An antibody Fv against a bacterial saccharopine dehydrogenase domain

A histidine near the start of a helix marks this site on the target, a bacterial saccharopine dehydrogenase NADP binding domain-containing protein. Around it lie aromatic and charged side chains, mostly on helices. None of these binders has been made or assayed, so every structure and outcome is a prediction.

The target sequence: MKFLVLGAGAQGSACAFDLLQRPEVERVVLADLDVNEPKSFLKPFLGGVLDVLTLDATDHVAVRNAMENVDGVASALPYYFNLDMTRLAIESKSNFCDLGGNTEIVDRQREMTVEAEEQYVSVVPDCGLAPGMVNILAKGEI

The starting Fv: VH: EVQLQQSGAELVRPGALVKLSCKASGFKYFFRFNHWVKQRPEQGLEWIGWIFPDMGRPIYDPRFRGKASITADTSSNTAYLQLSSLTSEDAAVYYCATGDFDSGTLLKYWGQGTTLTVSA VL: DIQMTQSPSSLFASLGGKVTITCKASQDILSFLAWFQHKPGKGPRLLIHYRSDSVPGIPSRFSGSGSGRDYSFSISNLEPEDIATYYCLQSSKTRTFGGGTKLEIK

Computed backbone of the complex, before any changes:
């Protein structure tokens, strides 16, 4: 399975690391505006299962293109991106989860459930890091 | 209730520098992002740029790179627009805008506007 | 950069009538299009976002549609308070306003 992690801060780097521990994970792409200095605990995986990608989350075509190349997306961006990232994931037919951070935005994302189901896409706002993320992706593939 | 209070009208000389402010009140979580917009008489609205203080540097429309500098102070819930090397083309009304995230990162709440006049 | 072409630049219409304004983007904007009303002496007012989603409290006579590069905005049952300039905004990459449409009502 292939994953995109949006945001290379502490939470996103931890999310990427947890995914990299799983034998069923073939690739993790860690994306941020600045990926020049990945966390030291990620460096052993670079060039193998882990790739980095300079990506501006406000460039929606670029994000859509990155989402189309993976099976699942985990967002560790600030919560005010979550609605737009959810819309892009549904359009890209990629399973999606994020770390929440705002109850009103989470409620709006849950209202998208009908559209997500029509695309066979799981949208899980306010998700815990692994194992929650891996379980969401496995459920979406089955 | 959400309010964006912009600084008062400015009269400045050509070649000068000015710093406009936009203070928010009535939000629990304000200045997660802030937009600036320019309107000249008989011209449409022009997006200048925005800032996400938590994510670092502002992003500008190419037409305003080198002209505009956008900053924010989250401790005072205030965003700033600095304009340098002023000319008559910079005389306009300047708006700040933000949102409550229901509409994504769009310009939902607007300030009253600040009129900038550049004296001849 | 994404260019937005808004048409027409001005309109005259009758009370109770209907008008339609269009915006064309230079590339696919993935339905990230918003519509604003702007009256003199006030900040613009967001009416519609994500092509057709109404902001809470906006009258249902304001509507939006479209996809890809081509988007439309309509006002039905025109009222005197609808006299304004209307703008589209793409938000797929940075932000770009359309040139605006002045609405006059007779």
């Amino acid at each position: 399975m292939k994953f995109l992690v949006l945001g290379a801060g502490a939470q996103g780097s931890a999310c990427a690391f947890d995914l990299l521990q799983r034998p069923e994970v073939e690739r993790v792409v860690l994306a941020d505006l600045d990926v020049n200095e990945p966390k030291s605990f990620l460096k052993p995986f670079l060039g193998g299962v882990l790739d980095v990608l300079t990506l501006d989350a406000t460039d929606h075509v670029a994000v859509r293109n990155a989402m189309e190349n993976v099976d699942g997306v985990a967002s560790a961006l600030p919560y005010y991106f979550n609605l737009d990232m959810t819309r892009l994931a549904i359009e890209s037919k990629s399973n999606f989860c994020d770390l929440g951070g705002n109850t009103e935005i989470v409620d709006r994302q849950r209202e998208m459930t009908v559209e997500a189901e029509e695309q066979y896409v799981s949208v899980v706002p306010d998700c815990g890091l692994a194992p929650g993320m891996v379980n969401i992706l496995a459920k979406g593939e089955i | 209730e959400v309010q964006l209070q912009q600084s008062g009208a400015e009269l400045v000389r050509p070649g000068a520098l000015v710093k406009l402010s936009c203070k928010a009140s009535g939000f629990k979580y304000f200045f997660r992002f802030n937009h600036w917009v320019k309107q000249r008489p008989e011209q449409g609205l022009e997006w200048i740029g925005w800032i996400f203080p938590d994510m670092g540097r502002p992003i500008y429309d190419p037409r305003f790179r080198g002209k505009a500098s956008i900053t924010a102070d989250t401790s005072s819930n205030t965003a700033y627009l600095q304009l340098s090397s002023l000319t008559s083309e910079d005389a306009a009304v300047y708006y700040c805008a933000t949102g409550d995230f229901d509409s994504g990162t769009l310009l939902k709440y607007w300030g009253q506007g600040t009129t900038l006049t550049v004296s001849a | 950069d994404i260019q937005m072409t808004q048409s027409p630049s001005s309109l005259f219409a009758s009370l109770g009538g209907k008008v339609t304004i269009t915006c064309k983007a230079s590339q696919d904007i993935l339905s990230f299009l918003a519509w604003f009303q702007h009256k003199p002496g006030k900040g613009p007012r967001l009416l519609i976002h994500y092509r057709s989603d109404s902001v809470p409290g906006i009258p249902s006579r304001f509507s939006g549609s479209g996809s890809g590069r081509d988007y439309s905005f309509s006002i039905s049952n025109l009222e005197p308070e609808d006299i304004a300039t209307y703008y589209c905004l793409q938000s797929s990459k940075t932000r770009t306003f359309g040139g605006g449409t002045k609405l006059e009502i007779k």

Numbering runs sequentially along each chain rather than following an antibody scheme. Binder residues are labelled heavy or light, and all others belong to the target. Each variant is compared with the baseline, the best design so far.

We begin with light D28E, F32L and S91T. Light Phe32 in CDR-L1 lies against His60, Asp84, Arg87 and Leu88, while light Asp28 grazes Val61 and light Ser91 grazes His60. In this variant, the binder's predicted hold on the target is far weaker. No reliable pose emerges. Leucine may be a poor substitute for a flat ring here, though the other mutations could share the blame.

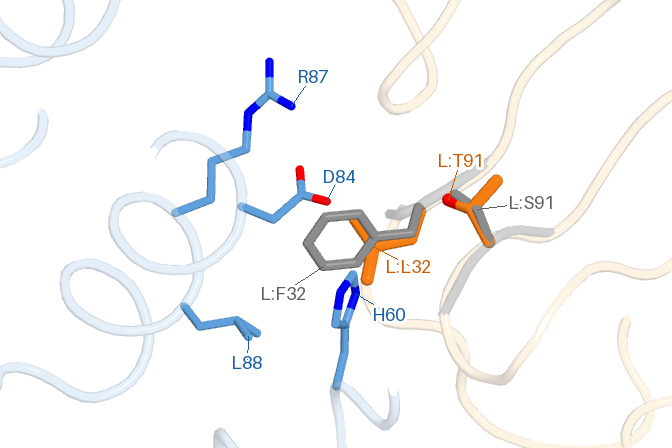
Light F32L and S91T, laid onto the earlier pose near His60, Asp84, Arg87 and Leu88, with old side chains gray, new ones orange and target residues blue. Here and below, any dashes link polar atoms that lie close in one sampled model; the description keeps to bonds found in a majority of the models.

Heavy D54H and M55L alter CDR-H2, where heavy Asp54 brushes Tyr80 and heavy Met55 rests on Phe81. Incorporating them is predicted to reduce affinity. Neither new residue keeps a steady contact, although heavy Tyr29 gains a hydrogen bond to Glu104. Branched leucine perhaps cannot reach Phe81 as flexible methionine does.

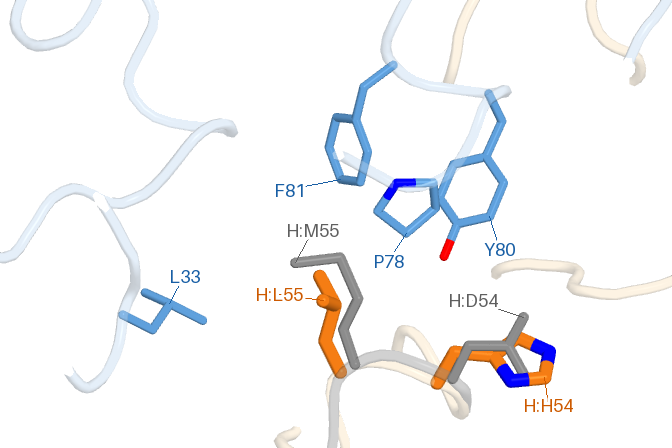
Heavy M55L and D54H beside Leu33, Pro78, Tyr80 and Phe81.

Next come heavy Y29A, light F32V and light Y50F. Heavy Tyr29 just reaches Tyr79, light Phe32 covers the patch between His60 and Leu88, and light Tyr50 in CDR-L2 leans on Arg87. Once these are made, the modelled interaction is severely undermined. The Fv has no convincing placement. Valine probably leaves much of that patch uncovered, but the lost ring and hydroxyl at the other positions may also matter.

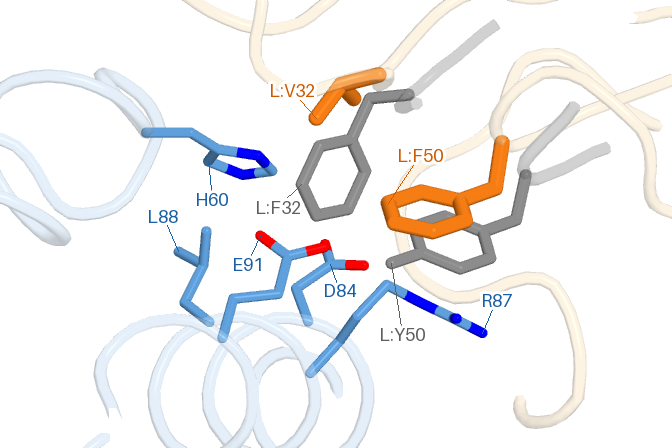
Light F32V and Y50F near His60, Asp84, Arg87, Leu88 and Glu91.

Heavy F52W enlarges a CDR-H2 ring that sits against Thr58, Tyr80 and Phe81, and light F32S replaces the ring beside His60. With both applied, predicted binding is greatly reduced. The pose is uncertain, so crowding by the tryptophan and lost packing at the serine are both only possibilities.

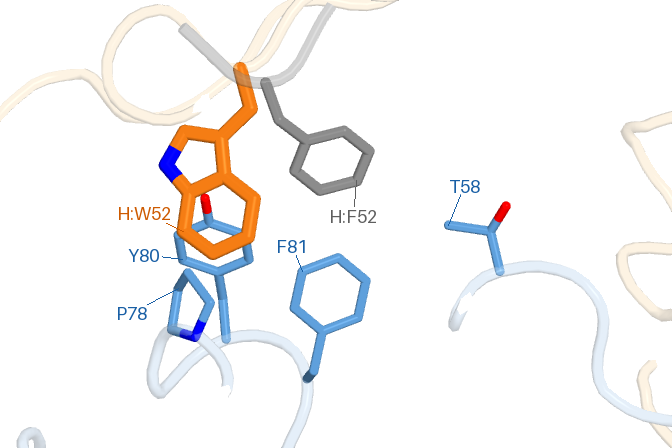
Heavy F52W, laid onto the earlier pose, with Thr58, Pro78, Tyr80 and Phe81.

Now take light L30K and S92T. Light Leu30 nestles against His60, Val61 and Arg64, and light Ser92 in CDR-L3 makes a backbone-to-backbone hydrogen bond with His60. Provided both are present, the binder's hold is expected to loosen sharply. No trustworthy pose remains. Lysine would bring positive charge beside Arg64, and a branched threonine might disturb the close approach of the backbones.

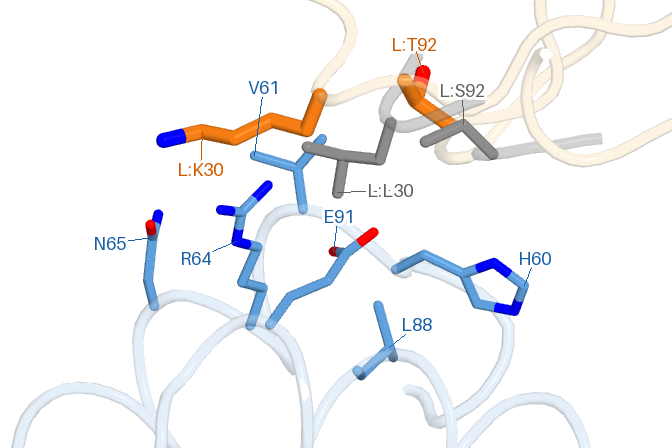
Light L30K and S92T near His60, Val61, Arg64 and Leu88.

Light Y50L and S92R replace the ring on Arg87 and the serine whose backbone binds His60. When introduced into this binder, they badly impair predicted binding. The complex has no dependable arrangement. Leucine offers the arginine no aromatic face, and a long cationic side chain may fit poorly near His60 and Arg64.

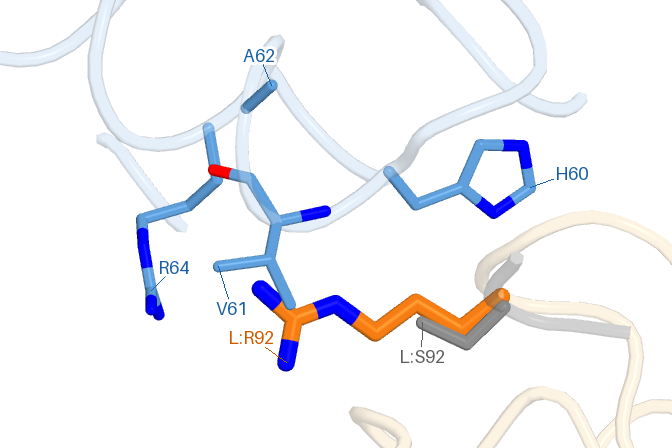
Light S92R, laid onto the earlier pose, with His60, Val61, Ala62 and Arg64.

Light L30K returns with heavy W50N and light H49W. Besides the leucine's contacts around Val61, this involves heavy Trp50, which lies on Thr58, and light His49, a framework residue that skims Arg87. In this variant, the computed hold is much weaker. Again the pose is unresolved. Lysine near Arg64 is a recurring suspect, but removing one large ring and inserting another could be enough.

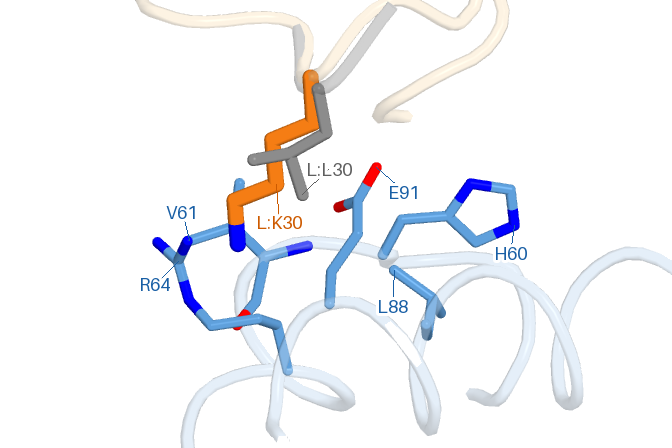
Light L30K, laid onto the earlier pose, near His60, Val61 and Arg64.

Consider heavy R57Q, heavy G104P and light S91Y. Heavy Arg57 has no steady contact, heavy Gly104 in CDR-H3 only grazes Leu83 and Asp84, and light Ser91 grazes His60. Incorporating these is predicted to boost affinity, and all three enter the baseline. Heavy Pro104 now presses against Tyr80 and Leu83, while the glutamine stays clear of the target and the tyrosine still only skims His60. Proline adds nonpolar surface and may stiffen the loop, which makes it the likeliest contributor, though it is not tested alone.

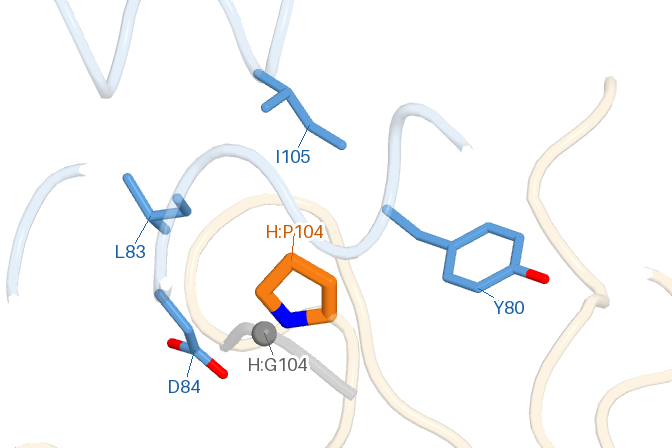
Heavy G104P with Tyr80, Leu83, Asp84 and Ile105.

On this baseline we have heavy Y29W, F33V and F101Y. In CDR-H1, heavy Tyr29 brushes Tyr79, Asn102 and Glu104, and heavy Phe33 rests on Tyr80. In CDR-H3, heavy Phe101 lies against Asn102, Glu104 and Ile105. Once the mutations are made, the predicted interaction is essentially preserved, and the baseline stands. Heavy Tyr101 keeps the same partners, the tryptophan and valine make no lasting contact, and heavy Met55 picks up Tyr80, perhaps compensating for the missing ring.

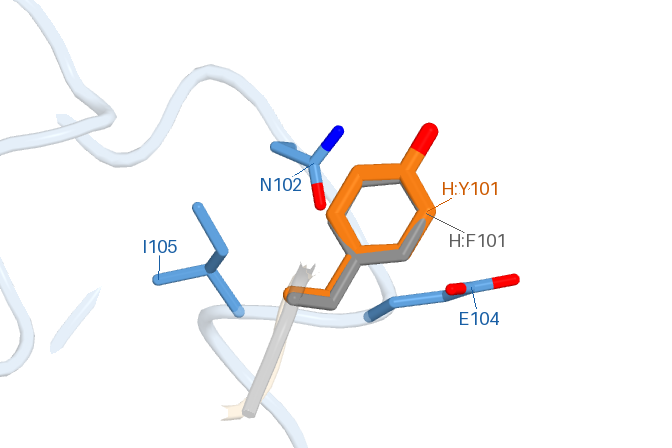
Heavy F101Y against Asn102, Glu104 and Ile105.

Light L30F and F32N change the CDR-L1 residues that both touch His60, one extending to Val61 and Arg64, the other to Asp84, Arg87 and Leu88. With these applied, computed binding is sharply reduced. No pose is credible. A ring at light position 30 evidently does not rescue this combination, whether because it is too bulky or because asparagine covers too little.

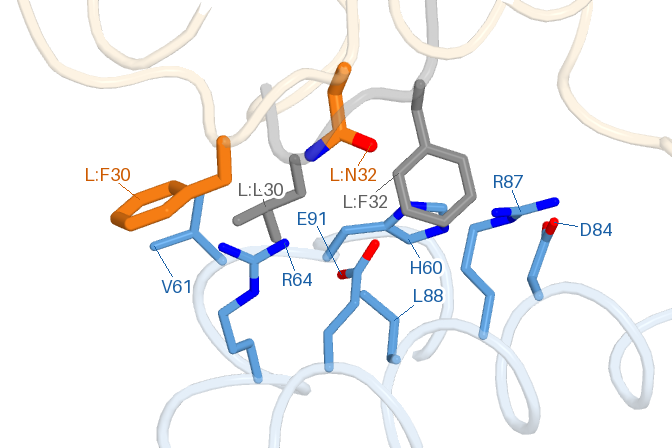
Light L30F and F32N near His60, Val61, Arg64, Asp84, Arg87 and Leu88.

Heavy D102K reverses a CDR-H3 charge that forms a salt bridge with Arg108, and light T94P replaces a CDR-L3 threonine in glancing contact with Thr58. Provided both are present, the modelled hold loosens greatly. Heavy Lys102 lies against Arg108 with no salt bridge, and the proline still skims Thr58. Heavy Phe101 loses Asn102, while light Tyr91 gains a backbone hydrogen bond to His60. Repulsion between lysine and arginine is a plausible cause, although the proline may also strain its loop.

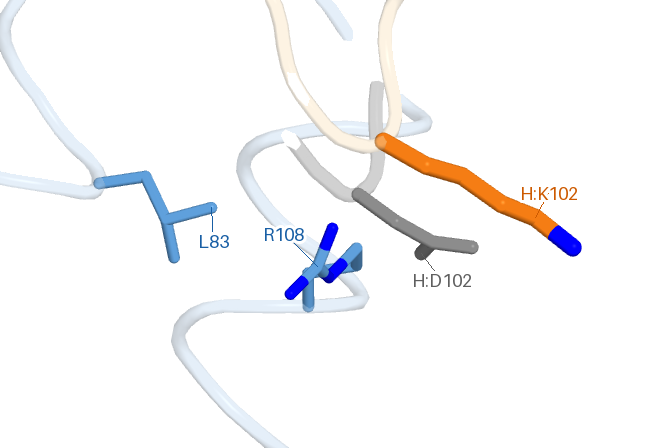
Heavy D102K beside Leu83 and Arg108.

Light L30S and F32D put small polar groups in place of the leucine and phenylalanine around His60. When introduced, they severely impair predicted binding. The Fv finds no settled position. Both give up nonpolar surface, and the aspartate would sit near the like-charged Asp84.

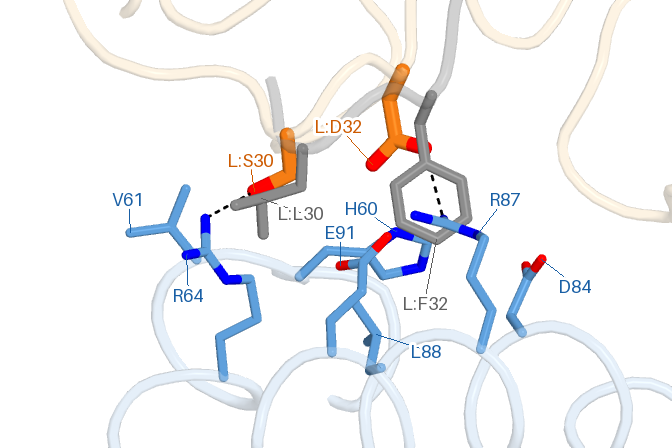
Light F32D and L30S near His60, Val61, Arg64, Asp84, Arg87 and Leu88.

Next are heavy T105L and light D53E. Heavy Thr105 in CDR-H3 hydrogen-bonds to Asp84, and light Asp53 in CDR-L2 forms a salt bridge with Arg87. In this variant, the predicted hold is stronger, and both mutations join the baseline. Heavy Leu105 trades the hydrogen bond for packing against Thr58 and His60, and light Glu53 keeps the bridge. Elsewhere, heavy Lys28 pairs with Glu104, heavy Tyr29 settles against that same glutamate and heavy Phe101 reaches Tyr79, while heavy Asp54 loses a hydrogen bond to Tyr80. Better filling beside His60 may explain the gain, though the longer acid could help too.

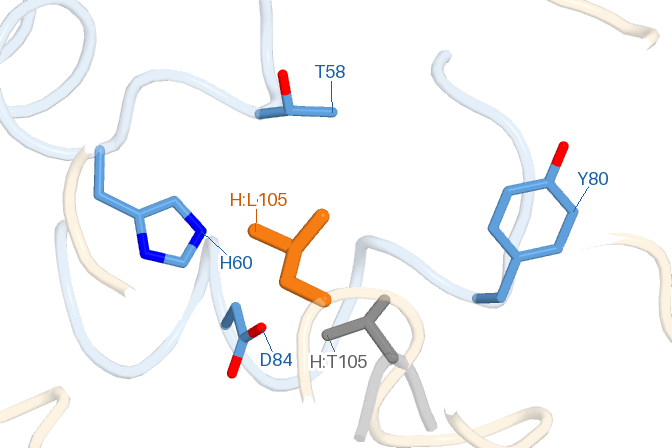
Heavy T105L with Thr58, His60, Tyr80 and Asp84.

Heavy D102A removes the aspartate that now lies against Ile105 and Arg108 and pairs with the arginine, while light S92A trims the serine bonded to His60. Incorporating them is not expected to alter affinity appreciably, and neither is kept. Heavy Ala102 only grazes Leu83 and Arg108, and light Ala92 retains the backbone bond. Heavy Tyr29 loses its packing on Glu104, and light Leu30 its packing on His60. The Arg108 bridge thus looks dispensable, so the earlier lysine variant probably suffered from repulsion or its accompanying proline.

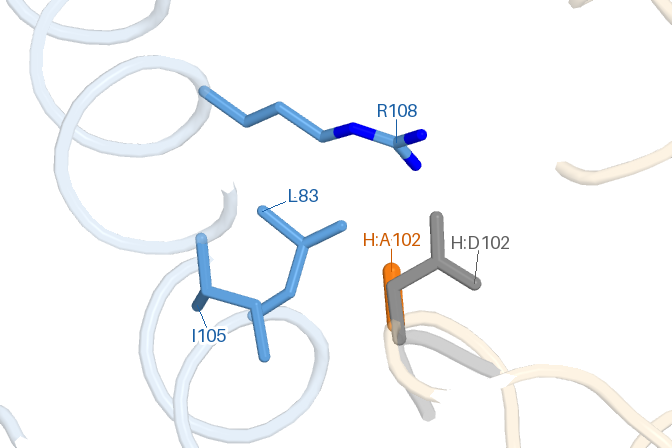
Heavy D102A near Leu83, Ile105 and Arg108.

Heavy F101V and light Y50E replace aromatic rings, the first spread over Tyr79, Asn102, Glu104 and Ile105, the second leaning on Arg87. Once they are made, the computed interaction is undermined. The valine touches Glu104, Ile105 and Arg108 but misses Tyr79 and Asn102. The glutamate bridges to Arg87 but comes close to Asp84. Heavy Met55 and Asp102 lose packing, while heavy Phe52, Pro104 and Leu105 gain some. Reduced coverage, acid-to-acid repulsion or both could account for the result.

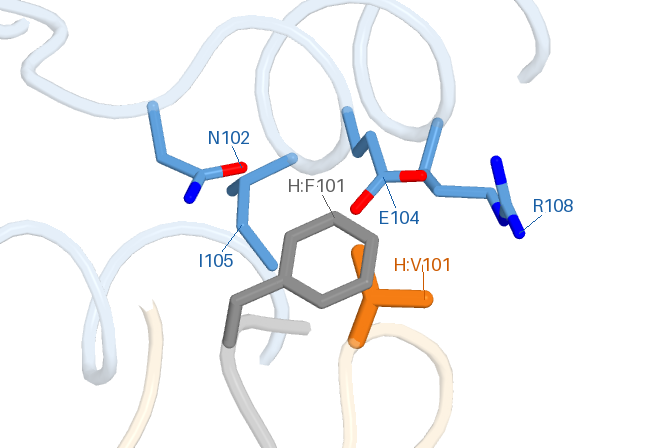
Heavy F101V, with the old binder laid onto the new pose, near Asn102, Glu104, Ile105 and Arg108.

Heavy K28S removes the CDR-H1 lysine paired with Glu104, and light S92A again alters the residue bonded to His60. With both applied, predicted binding is roughly maintained, and the baseline stays. The serine makes no steady contact, and the alanine keeps the backbone bond, which needs no side-chain hydroxyl. Heavy Tyr29, Phe101 and Asp102 shed some packing. New contacts may offset this, as heavy Arg32 meets Tyr80, heavy Phe33 meets Thr58 and light Glu53 bridges to Arg108.

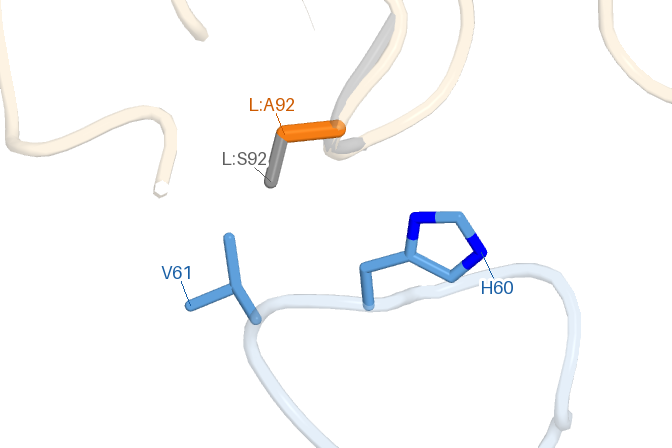
Light S92A beside His60 and Val61.

The best design overall carries heavy R57Q, G104P and T105L with light S91Y and D53E. It is predicted to bind far better than the start, with a confidently modelled interface.

Its sequence: VH: EVQLQQSGAELVRPGALVKLSCKASGFKYFFRFNHWVKQRPEQGLEWIGWIFPDMGQPIYDPRFRGKASITADTSSNTAYLQLSSLTSEDAAVYYCATGDFDSPLLLKYWGQGTTLTVSA VL: DIQMTQSPSSLFASLGGKVTITCKASQDILSFLAWFQHKPGKGPRLLIHYRSESVPGIPSRFSGSGSGRDYSFSISNLEPEDIATYYCLQYSKTRTFGGGTKLEIK

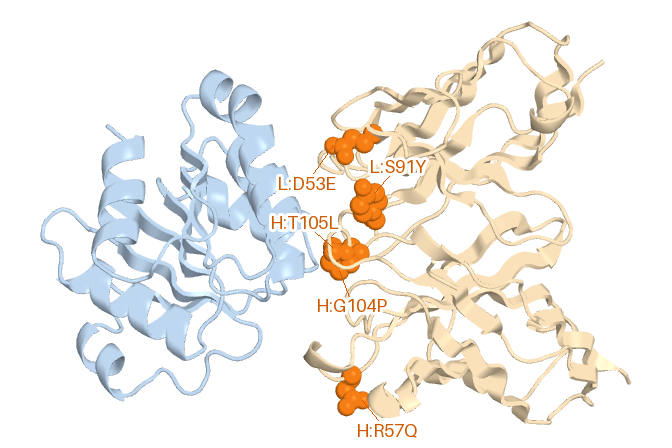
The final complex, with the target pale blue, the binder pale orange and side chains that differ from the start as orange spheres.

The predictions favor a binder that surrounds His60 with nonpolar side chains. That means leucine at light 30, phenylalanine at light 32 and leucine at heavy 105, with a small serine or alanine at light 92 where the backbones meet. Every variant that changes light 30 or 32 loses its pose, although none changes either alone.

Around Tyr79, Tyr80, Phe81 and Ile105, the models prefer proline at heavy 104, methionine at heavy 55 and an aromatic ring at heavy 101. The best design also keeps heavy Trp50 on Thr58 and heavy Phe52 on Tyr80. Arg87 appears best served by tyrosine at light 50 and an acid at light 53.

The salt bridges from heavy 28 to Glu104 and heavy 102 to Arg108 seem optional, while that from light Lys93 to Asp59 is untested. What the predictions disfavor is losing the rings that cover the light-chain side of the site, enlarging light 92, and placing like charges beside Arg64, Asp84 or Arg108.